Researcher: One arginine stands out among the largely hydrophobic side chains at this site on dihydroxy-acid dehydratase from Celeribacter.

The target sequence is: MSRYKQGLWSGFILSLVLALSACQMAVPTPVTPTQAAPKEIRLSSSGLTVAGPTGFCIDPGSVKDEQGGSFVLLSSCTGLSGGSNLGRTASTAVLTLSVSGPLTDVAAFDAAGVQAFFASDAGRTALSRSGNMATVTLLGSAIEGGTVFVHARDSSAPMINGLDDEYWRAFFVSGGRLMTATATPFSQAPMSSGGLKTALKQFAGVLARKNPT

The starting minibinder is: MKEKKKKREEVVFKFILKFMKKAKKAKGKGKGKNGKNKKEVSTIFVVKIQLLFELEFEKLLDYL

Computed backbone of the complex, before any changes:
Amino acid sequence: MSRYKQGLWSGFILSLVLALSACQMAVPTPVTPTQAAPKEIRLSSSGLTVAGPTGFCIDPGSVKDEQGGSFVLLSSCTGLSGGSNLGRTASTAVLTLSVSGPLTDVAAFDAAGVQAFFASDAGRTALSRSGNMATVTLLGSAIEGGTVFVHARDSSAPMINGLDDEYWRAFFVSGGRLMTATATPFSQAPMSSGGLKTALKQFAGVLARKNPT
Amino acid sequence: MKEKKKKREEVVFKFILKFMKKAKKAKGKGKGKNGKNKKEVSTIFVVKIQLLFELEFEKLLDYL
């Protein structure tokens, strides 16, 4: 049943190729050297600098850079330099960063309130990719250095093939903005839960140093 | 996919509203809040967190 999805593609792939016929000119695209994935970027809309912990690079195709909300995905530099199967061989985790619009009162960030929210039904529902709190197990949470860490499992369908359903998430303020970061391991080559948390702590630390409040 | 995304957002928003009502009820002690309304501040960040989740989920779905 699930292994027959490829059989349906053969017939429709031929139909979809018609749009490519317009580019029959064999103009060789200039050979662009395999770009090493950047270790650091600047989000020009906010002036924020985003860099990952050691060994993580930015996927430039993932970036959304807007005043009201920005997004960046990171994975191992080795996995991104290969250019395929996002971290299939060398990458052990995916990191994400989401950044809010500007905060009017940065000092009002209430880490204890955020932690309490995730202990509630509303917080478990919000963590569920399907909107069903029954899919989420809260494995733990902690506040460290003003950052809220949440350890959770979500049995909802994965958004990226090959990622595990268990992850760490961090909530913090840097550069005048609310941020949430995640660390999710690949199921075939999983980073340990302690390693994920360490990578996420390093990530939050880099962001705080590069974007002082 | 867009229909399921909208349904999820409605469900999550309903639960956030319920959480906010419970937070107000817990404040019922109302005692000595000269430092002002920490619960209102927490509520604002809860809404902002939800907006960040919607952004993240949208971007990750587009990754496929």

How do they meet?

Modeller: The binder's second helix lies across the target's strands and neighbouring helices, where binder E56 forms a salt bridge with that arginine, R169. The first helix rests along the target from F117 to G131. All structures and binding effects here are computed estimates that experiments would have to confirm.

Researcher: Binder M20, in the first helix, has no consistent contact with the target. What happens to predicted binding with M20E?

Modeller: It gets weaker, and the binder cannot be placed reliably. Interface contacts don't explain this; a charge there may disturb the binder's own fold.

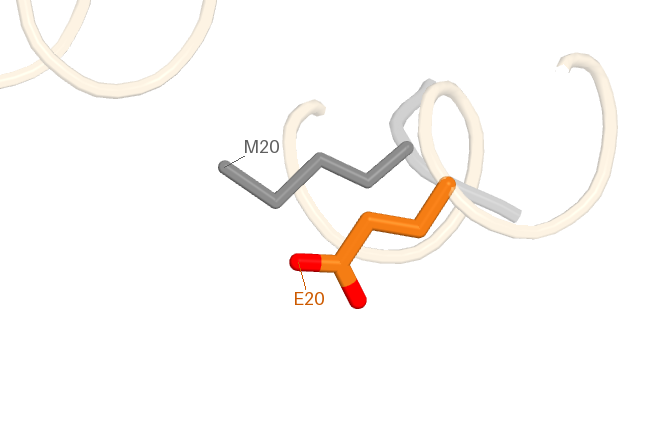
M20E is overlaid on the earlier pose, old side chain gray and new orange, with target residues, blue in other close-ups, too distant to appear. These views use one predicted model apiece and draw its polar contacts as dashes; the discussion ignores those that don't recur across predictions.

Researcher: Binder Y63 hydrogen-bonds to target D59 and touches S62 and L73. True or false: Y63M is predicted to outperform the running best, still our starting design.

Modeller: False, it is expected to underperform, with an uncertain pose. Methionine has neither the ring nor the hydroxyl, so it probably gives up both a broad contact and the hydrogen bond.

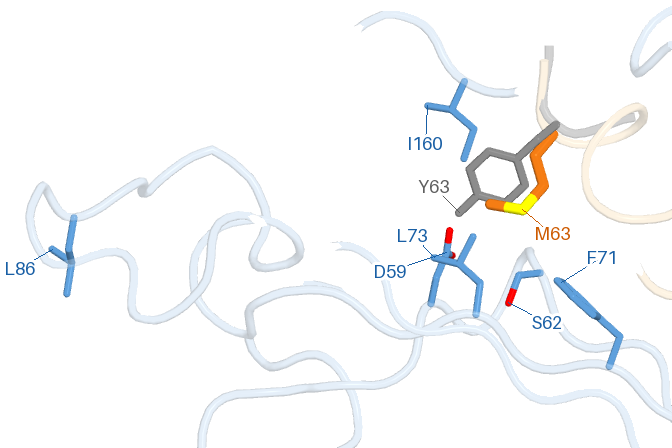
Y63M is shown with target D59, S62, L73 and their neighbours.

Researcher: Binder V41 touches target A108, while binder L52 nestles against target S98 to S100 and L178 to T180. Sort V41T with L52I: stronger, weaker or no change?

Modeller: Weaker is the prediction, and no dependable pose emerges. Threonine adds polarity to a nonpolar contact, and isoleucine branches closer to the backbone than leucine. Either could spoil the fit.

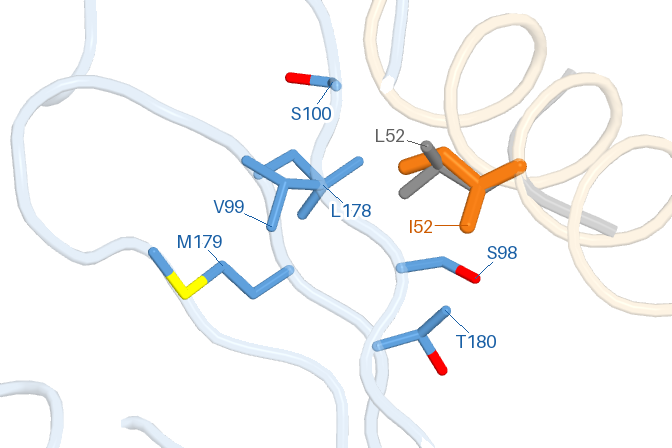
L52I appears beside target S98 to S100 and L178 to T180.

Researcher: Binder F45 meets target L103, A108, F109 and L178; binder L55 meets target K64 and G69 to F71. Do F45Y and L55Y together strengthen binding?

Modeller: No, predicted binding gets weaker, and the placement is unclear. A hydroxyl may be unwelcome in the greasy surroundings of position 45, or a ring too bulky at 55.

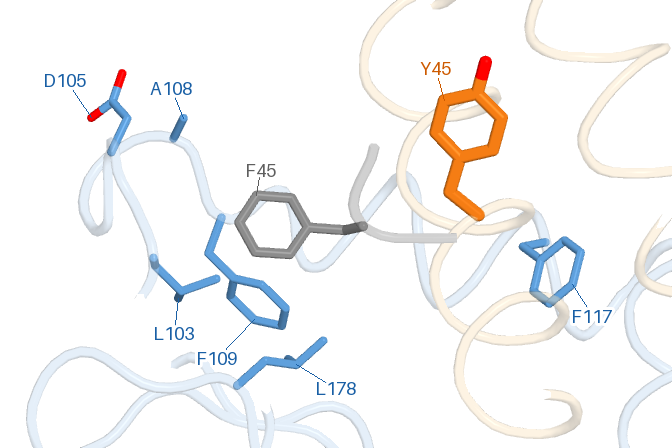
F45Y is overlaid on the earlier pose near target L103, A108, F109 and L178.

Researcher: Binder I16 touches target F117, and binder L60 touches target F71 and I160. Which way does binding move with I16V and L60F?

Modeller: Downward, by prediction, with no trustworthy pose. Valine shortens the reach toward target F117, while a rigid ring may fit poorly at 60. The effects can't be separated.

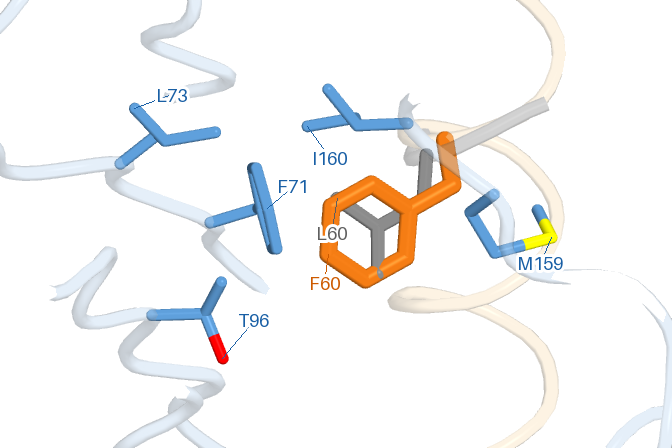
L60F is shown with target F71, L73, T96, M159 and I160.

Researcher: Binder F53 sits among target F118, A126, L127, R169 and F171. Binder E56 touches target F71 besides pairing with R169. What happens with F53Y and E56D?

Modeller: Predicted binding weakens, and the arrangement is unresolved. Aspartate keeps the charge but may be too short for the salt bridge, and tyrosine may bury a hydroxyl without a partner.

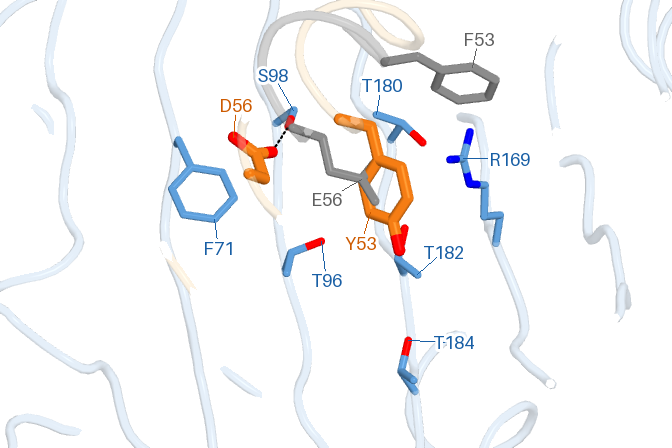
F53Y and E56D appear with target residues including F71, R169 and T180.

Researcher: Binder L55 and L60 both lean on target F71. True or false: L55T with L60Y would beat the running best.

Modeller: False, the pair is predicted to do worse and finds no convincing pose. Threonine offers less nonpolar surface and suits a helix less well; tyrosine may be too bulky. Either could be responsible.

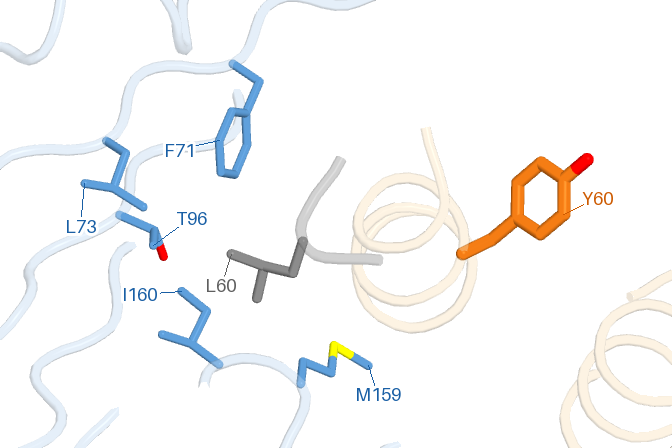
L60Y is overlaid on the earlier pose near target F71, L73 and I160.

Researcher: Binder V46 touches target F117. Where does V46F belong: stronger, weaker or no change?

Modeller: Essentially no predicted change, so valine stays. The ring still meets target F117, while binder I49 loses target F118. The extra bulk seems to find no new partner.

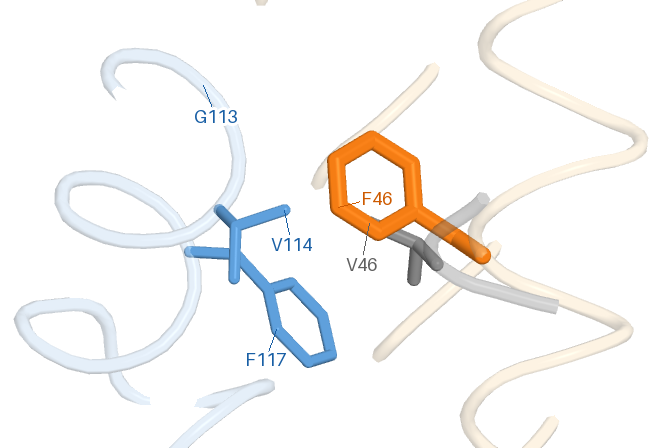
V46F is shown beside target G113, V114 and F117.

Researcher: Binder F53 occupies the hollow by target F118 and F171, and the terminal binder L64 touches target I160. Does F53D with L64F strengthen binding?

Modeller: No, it is predicted to weaken, leaving the pose in doubt. Burying a carboxylate among hydrophobic side chains is a plausible cost, even with target R169 nearby, though L64F may contribute.

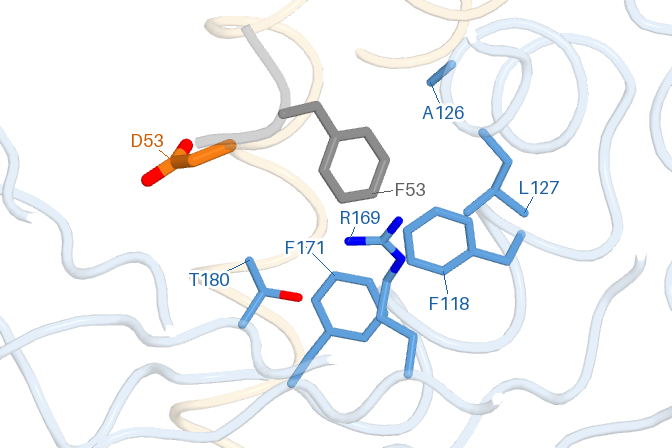
F53D is overlaid on the earlier pose among target F118, L127, R169 and F171.

Researcher: Binder S42 only grazes target D110. In which direction does S42L take binding?

Modeller: Sharply upward in the prediction, making this design the running best. Leucine reaches target G113 and V114. Glycine leaves an open patch on the target helix, which a medium-sized hydrophobic side chain probably covers well.

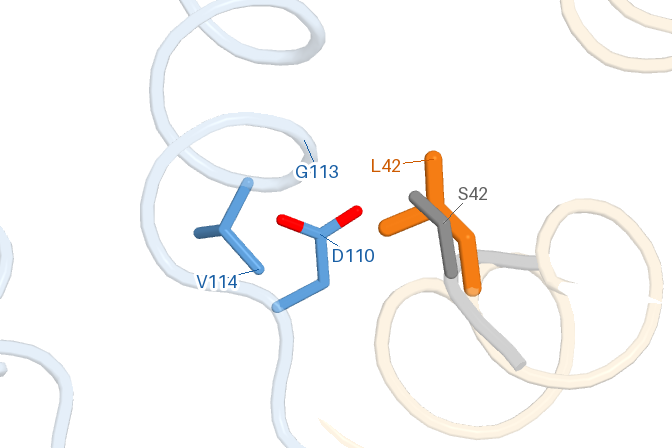
S42L appears with target D110, G113 and V114.

Researcher: Binder L55 lies against target K64 and G69 to F71, and binder E56 pairs with target R169. What happens if we add L55F and E56D?

Modeller: Predicted binding gets much weaker, without a reliable placement. Both designs containing E56D fare poorly, consistent with a need for glutamate's reach. But so do all those replacing L55, so the blame remains open.

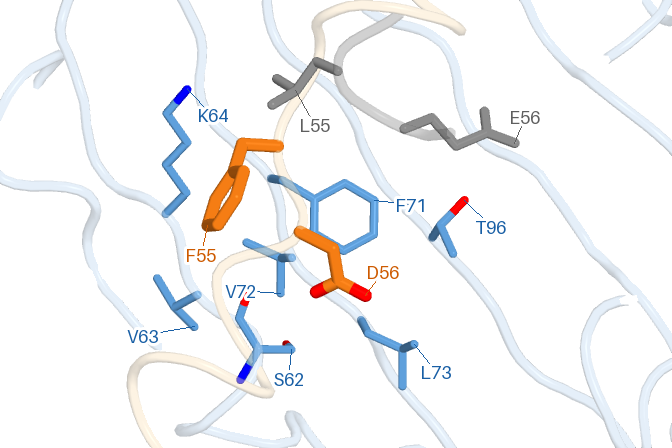
L55F and E56D are overlaid on the earlier pose near target S62, K64 and F71.

Researcher: Binder L42 covers target G113 and V114. True or false: L42Y would outperform the running best.

Modeller: False, it is expected to fall far behind, and its pose is uncertain. With serine apparently too small and tyrosine probably too large or polar, this patch seems selective about what covers it.

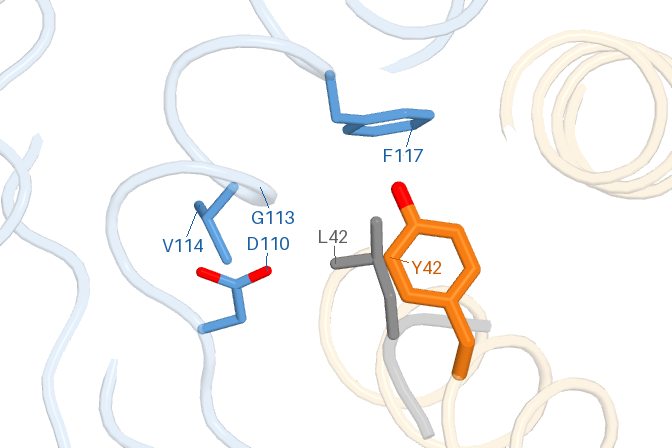
L42Y is shown with target D110, G113, V114 and F117.

Researcher: Binder F15 touches target D121, A122, T125 and M133. Binder K59 touches target F71 and hydrogen-bonds to the backbone of S62. Is F15L with K59S stronger, weaker or unchanged?

Modeller: About unchanged in the prediction, so neither is kept. Leucine retains target A122 and T125, and serine retains F71. New salt bridges join binder E56 to target R129 and binder D62 to target K64, perhaps offsetting contacts lost here and at binder L55 and L64.

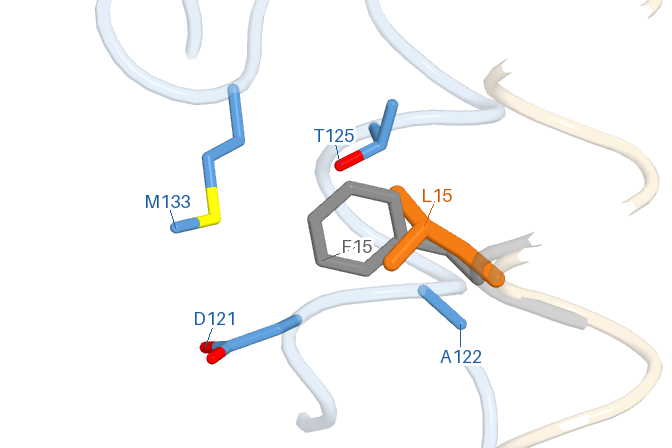
F15L appears beside target D121, A122, T125 and M133.

Researcher: Binder F19 meets target F117, S120 and A122, while binder L60 now touches only target I160. Does F19L with L60M strengthen binding?

Modeller: Yes, predicted binding improves, and both join the running best. Binder L19 has no lasting target contact, but M60 reaches target F71, L73, T96, M159 and I160. Flexible methionine may follow this surface better than a ring can. However, first-helix contacts also shift, with binder K7 gaining target G131, so neither replacement earns sole credit.

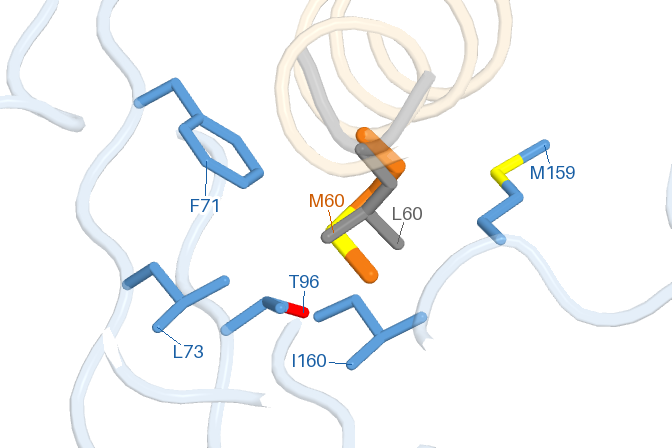
L60M is shown with target F71, L73, T96, M159 and I160.

Researcher: Binder M60 has that broad footprint, and binder F45 touches target L103, A108, F109 and L178. Which way does binding go with F45I and M60V?

Modeller: Steeply downward, according to the prediction. Isoleucine keeps only target F109, and valine only target M159 and I160. Valine may be too short to span its patch, but both positions lose contacts, so this design alone can't assign the cost.

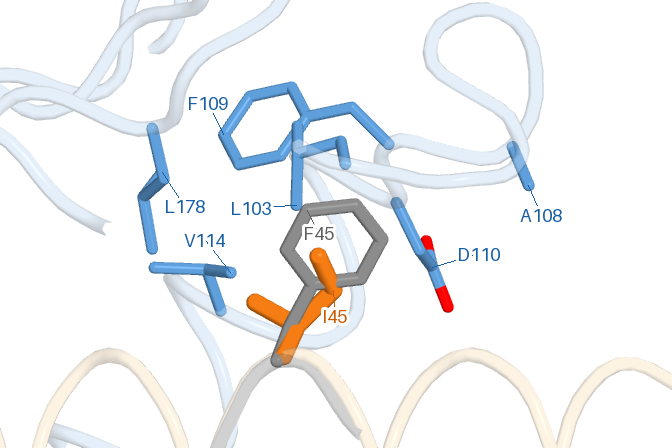
F45I appears with target L103, A108, F109, L178 and their neighbours.

Researcher: Binder V46 still rests against target F117. What happens with V46L?

Modeller: Predicted binding gets much weaker. The binder adopts a different pose, with leucine merely brushing target L103 and L178. Size alone can't explain it, since phenylalanine is tolerated in the starting design. Shape or the intervening replacements may matter.

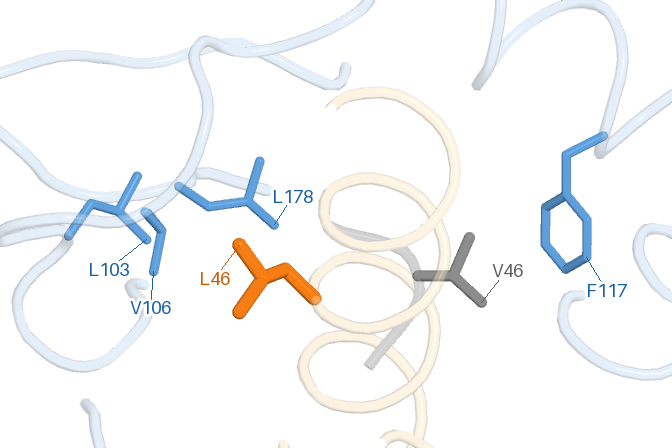
V46L is shown with target L103, V106, F117 and L178.

Researcher: Binder K7, in the first helix, touches target G131. True or false: K7P would outperform the running best.

Modeller: False, it is predicted to do far worse. Proline only skims target T125 and G131, and binder K4, F57 and K59 lose contacts too. Lacking a backbone amide hydrogen, proline probably distorts the helix.

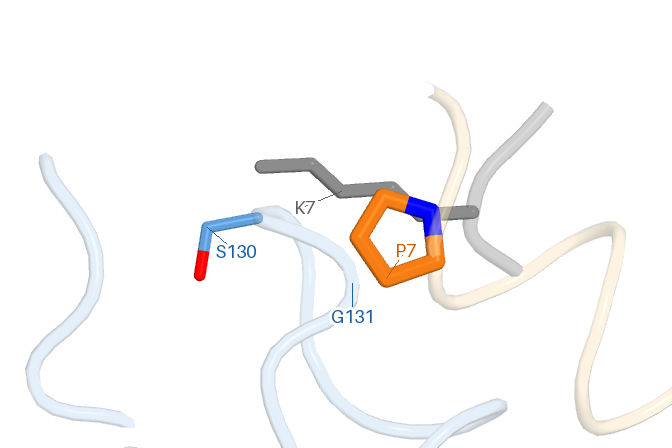
K7P appears beside target S130 and G131.

Researcher: Binder F45 lies by target L103, A108, F109 and L178, and binder F53 among target F118, A126, L127, R169 and F171. Sort F45I with F53L: stronger, weaker or no change?

Modeller: Stronger, by prediction, and both are kept. Isoleucine touches target F109, leucine retains F118, A126 and L127, and binder F57 gains target L127. Smaller nonpolar side chains may let the helix settle better, though the contacts don't fully explain the gain. F45I appears in both this design and a much weaker one, so its companion replacement evidently matters.

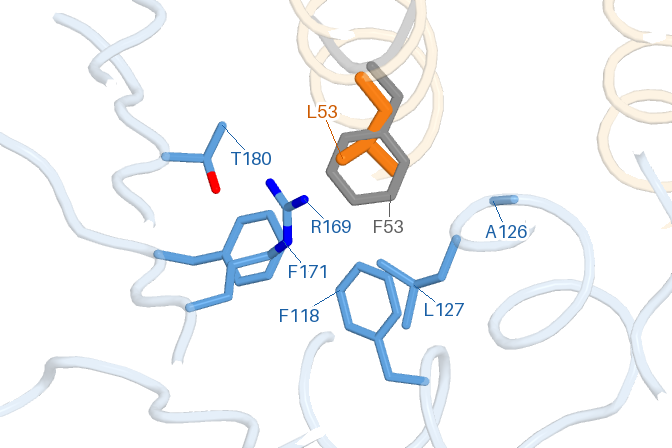
F53L is shown with target F118, A126, L127, R169, F171 and T180.

Researcher: Which design is best overall, and what does this target want?

Modeller: The one carrying F19L, S42L, F45I, F53L and L60M. It has a confidently modelled interface and is predicted to bind far better than the start.

Its sequence is: MKEKKKKREEVVFKFILKLMKKAKKAKGKGKGKNGKNKKEVLTIIVVKIQLLLELEFEKMLDYL

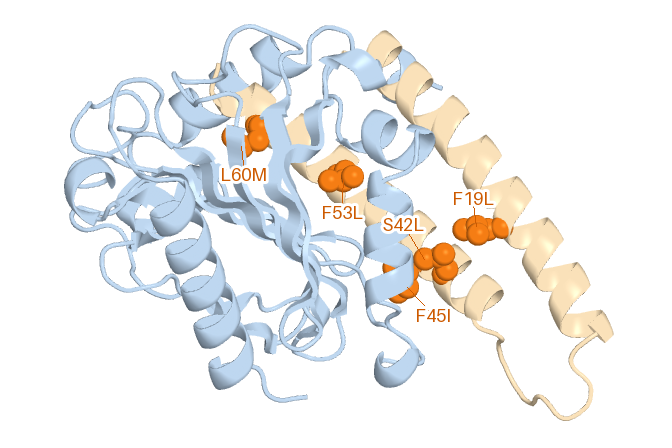
The final complex shows the target in pale blue and the binder in pale orange, with side chains changed from the start as orange spheres.

Modeller: The predictions favor a second helix with a closely fitted, mostly aliphatic face. The clearest gain is leucine at binder 42, over target G113. Binder I45 and V46 meet target F109 and F117, I49 and L53 gather around target F118, and L52 and L55 cover the target's strands. Flexible methionine suits binder 60, by target L73 and I160, although support at 45, 53 and 60 comes only from paired replacements.

They also favor keeping polar anchors: glutamate at binder 56 for target R169, and tyrosine at binder 63 for target D59. The first helix seems best left unbroken, with binder R8 hydrogen-bonding to the target backbone at S128 and R129.

Among single replacements, the predictions argue against proline at binder 7, glutamate at 20, tyrosine at 42, leucine at 46 and methionine at 63. Less certainly, they discourage polar groups at 45 and 53, rings at 55 and 60, and shorter side chains at 56 and 60.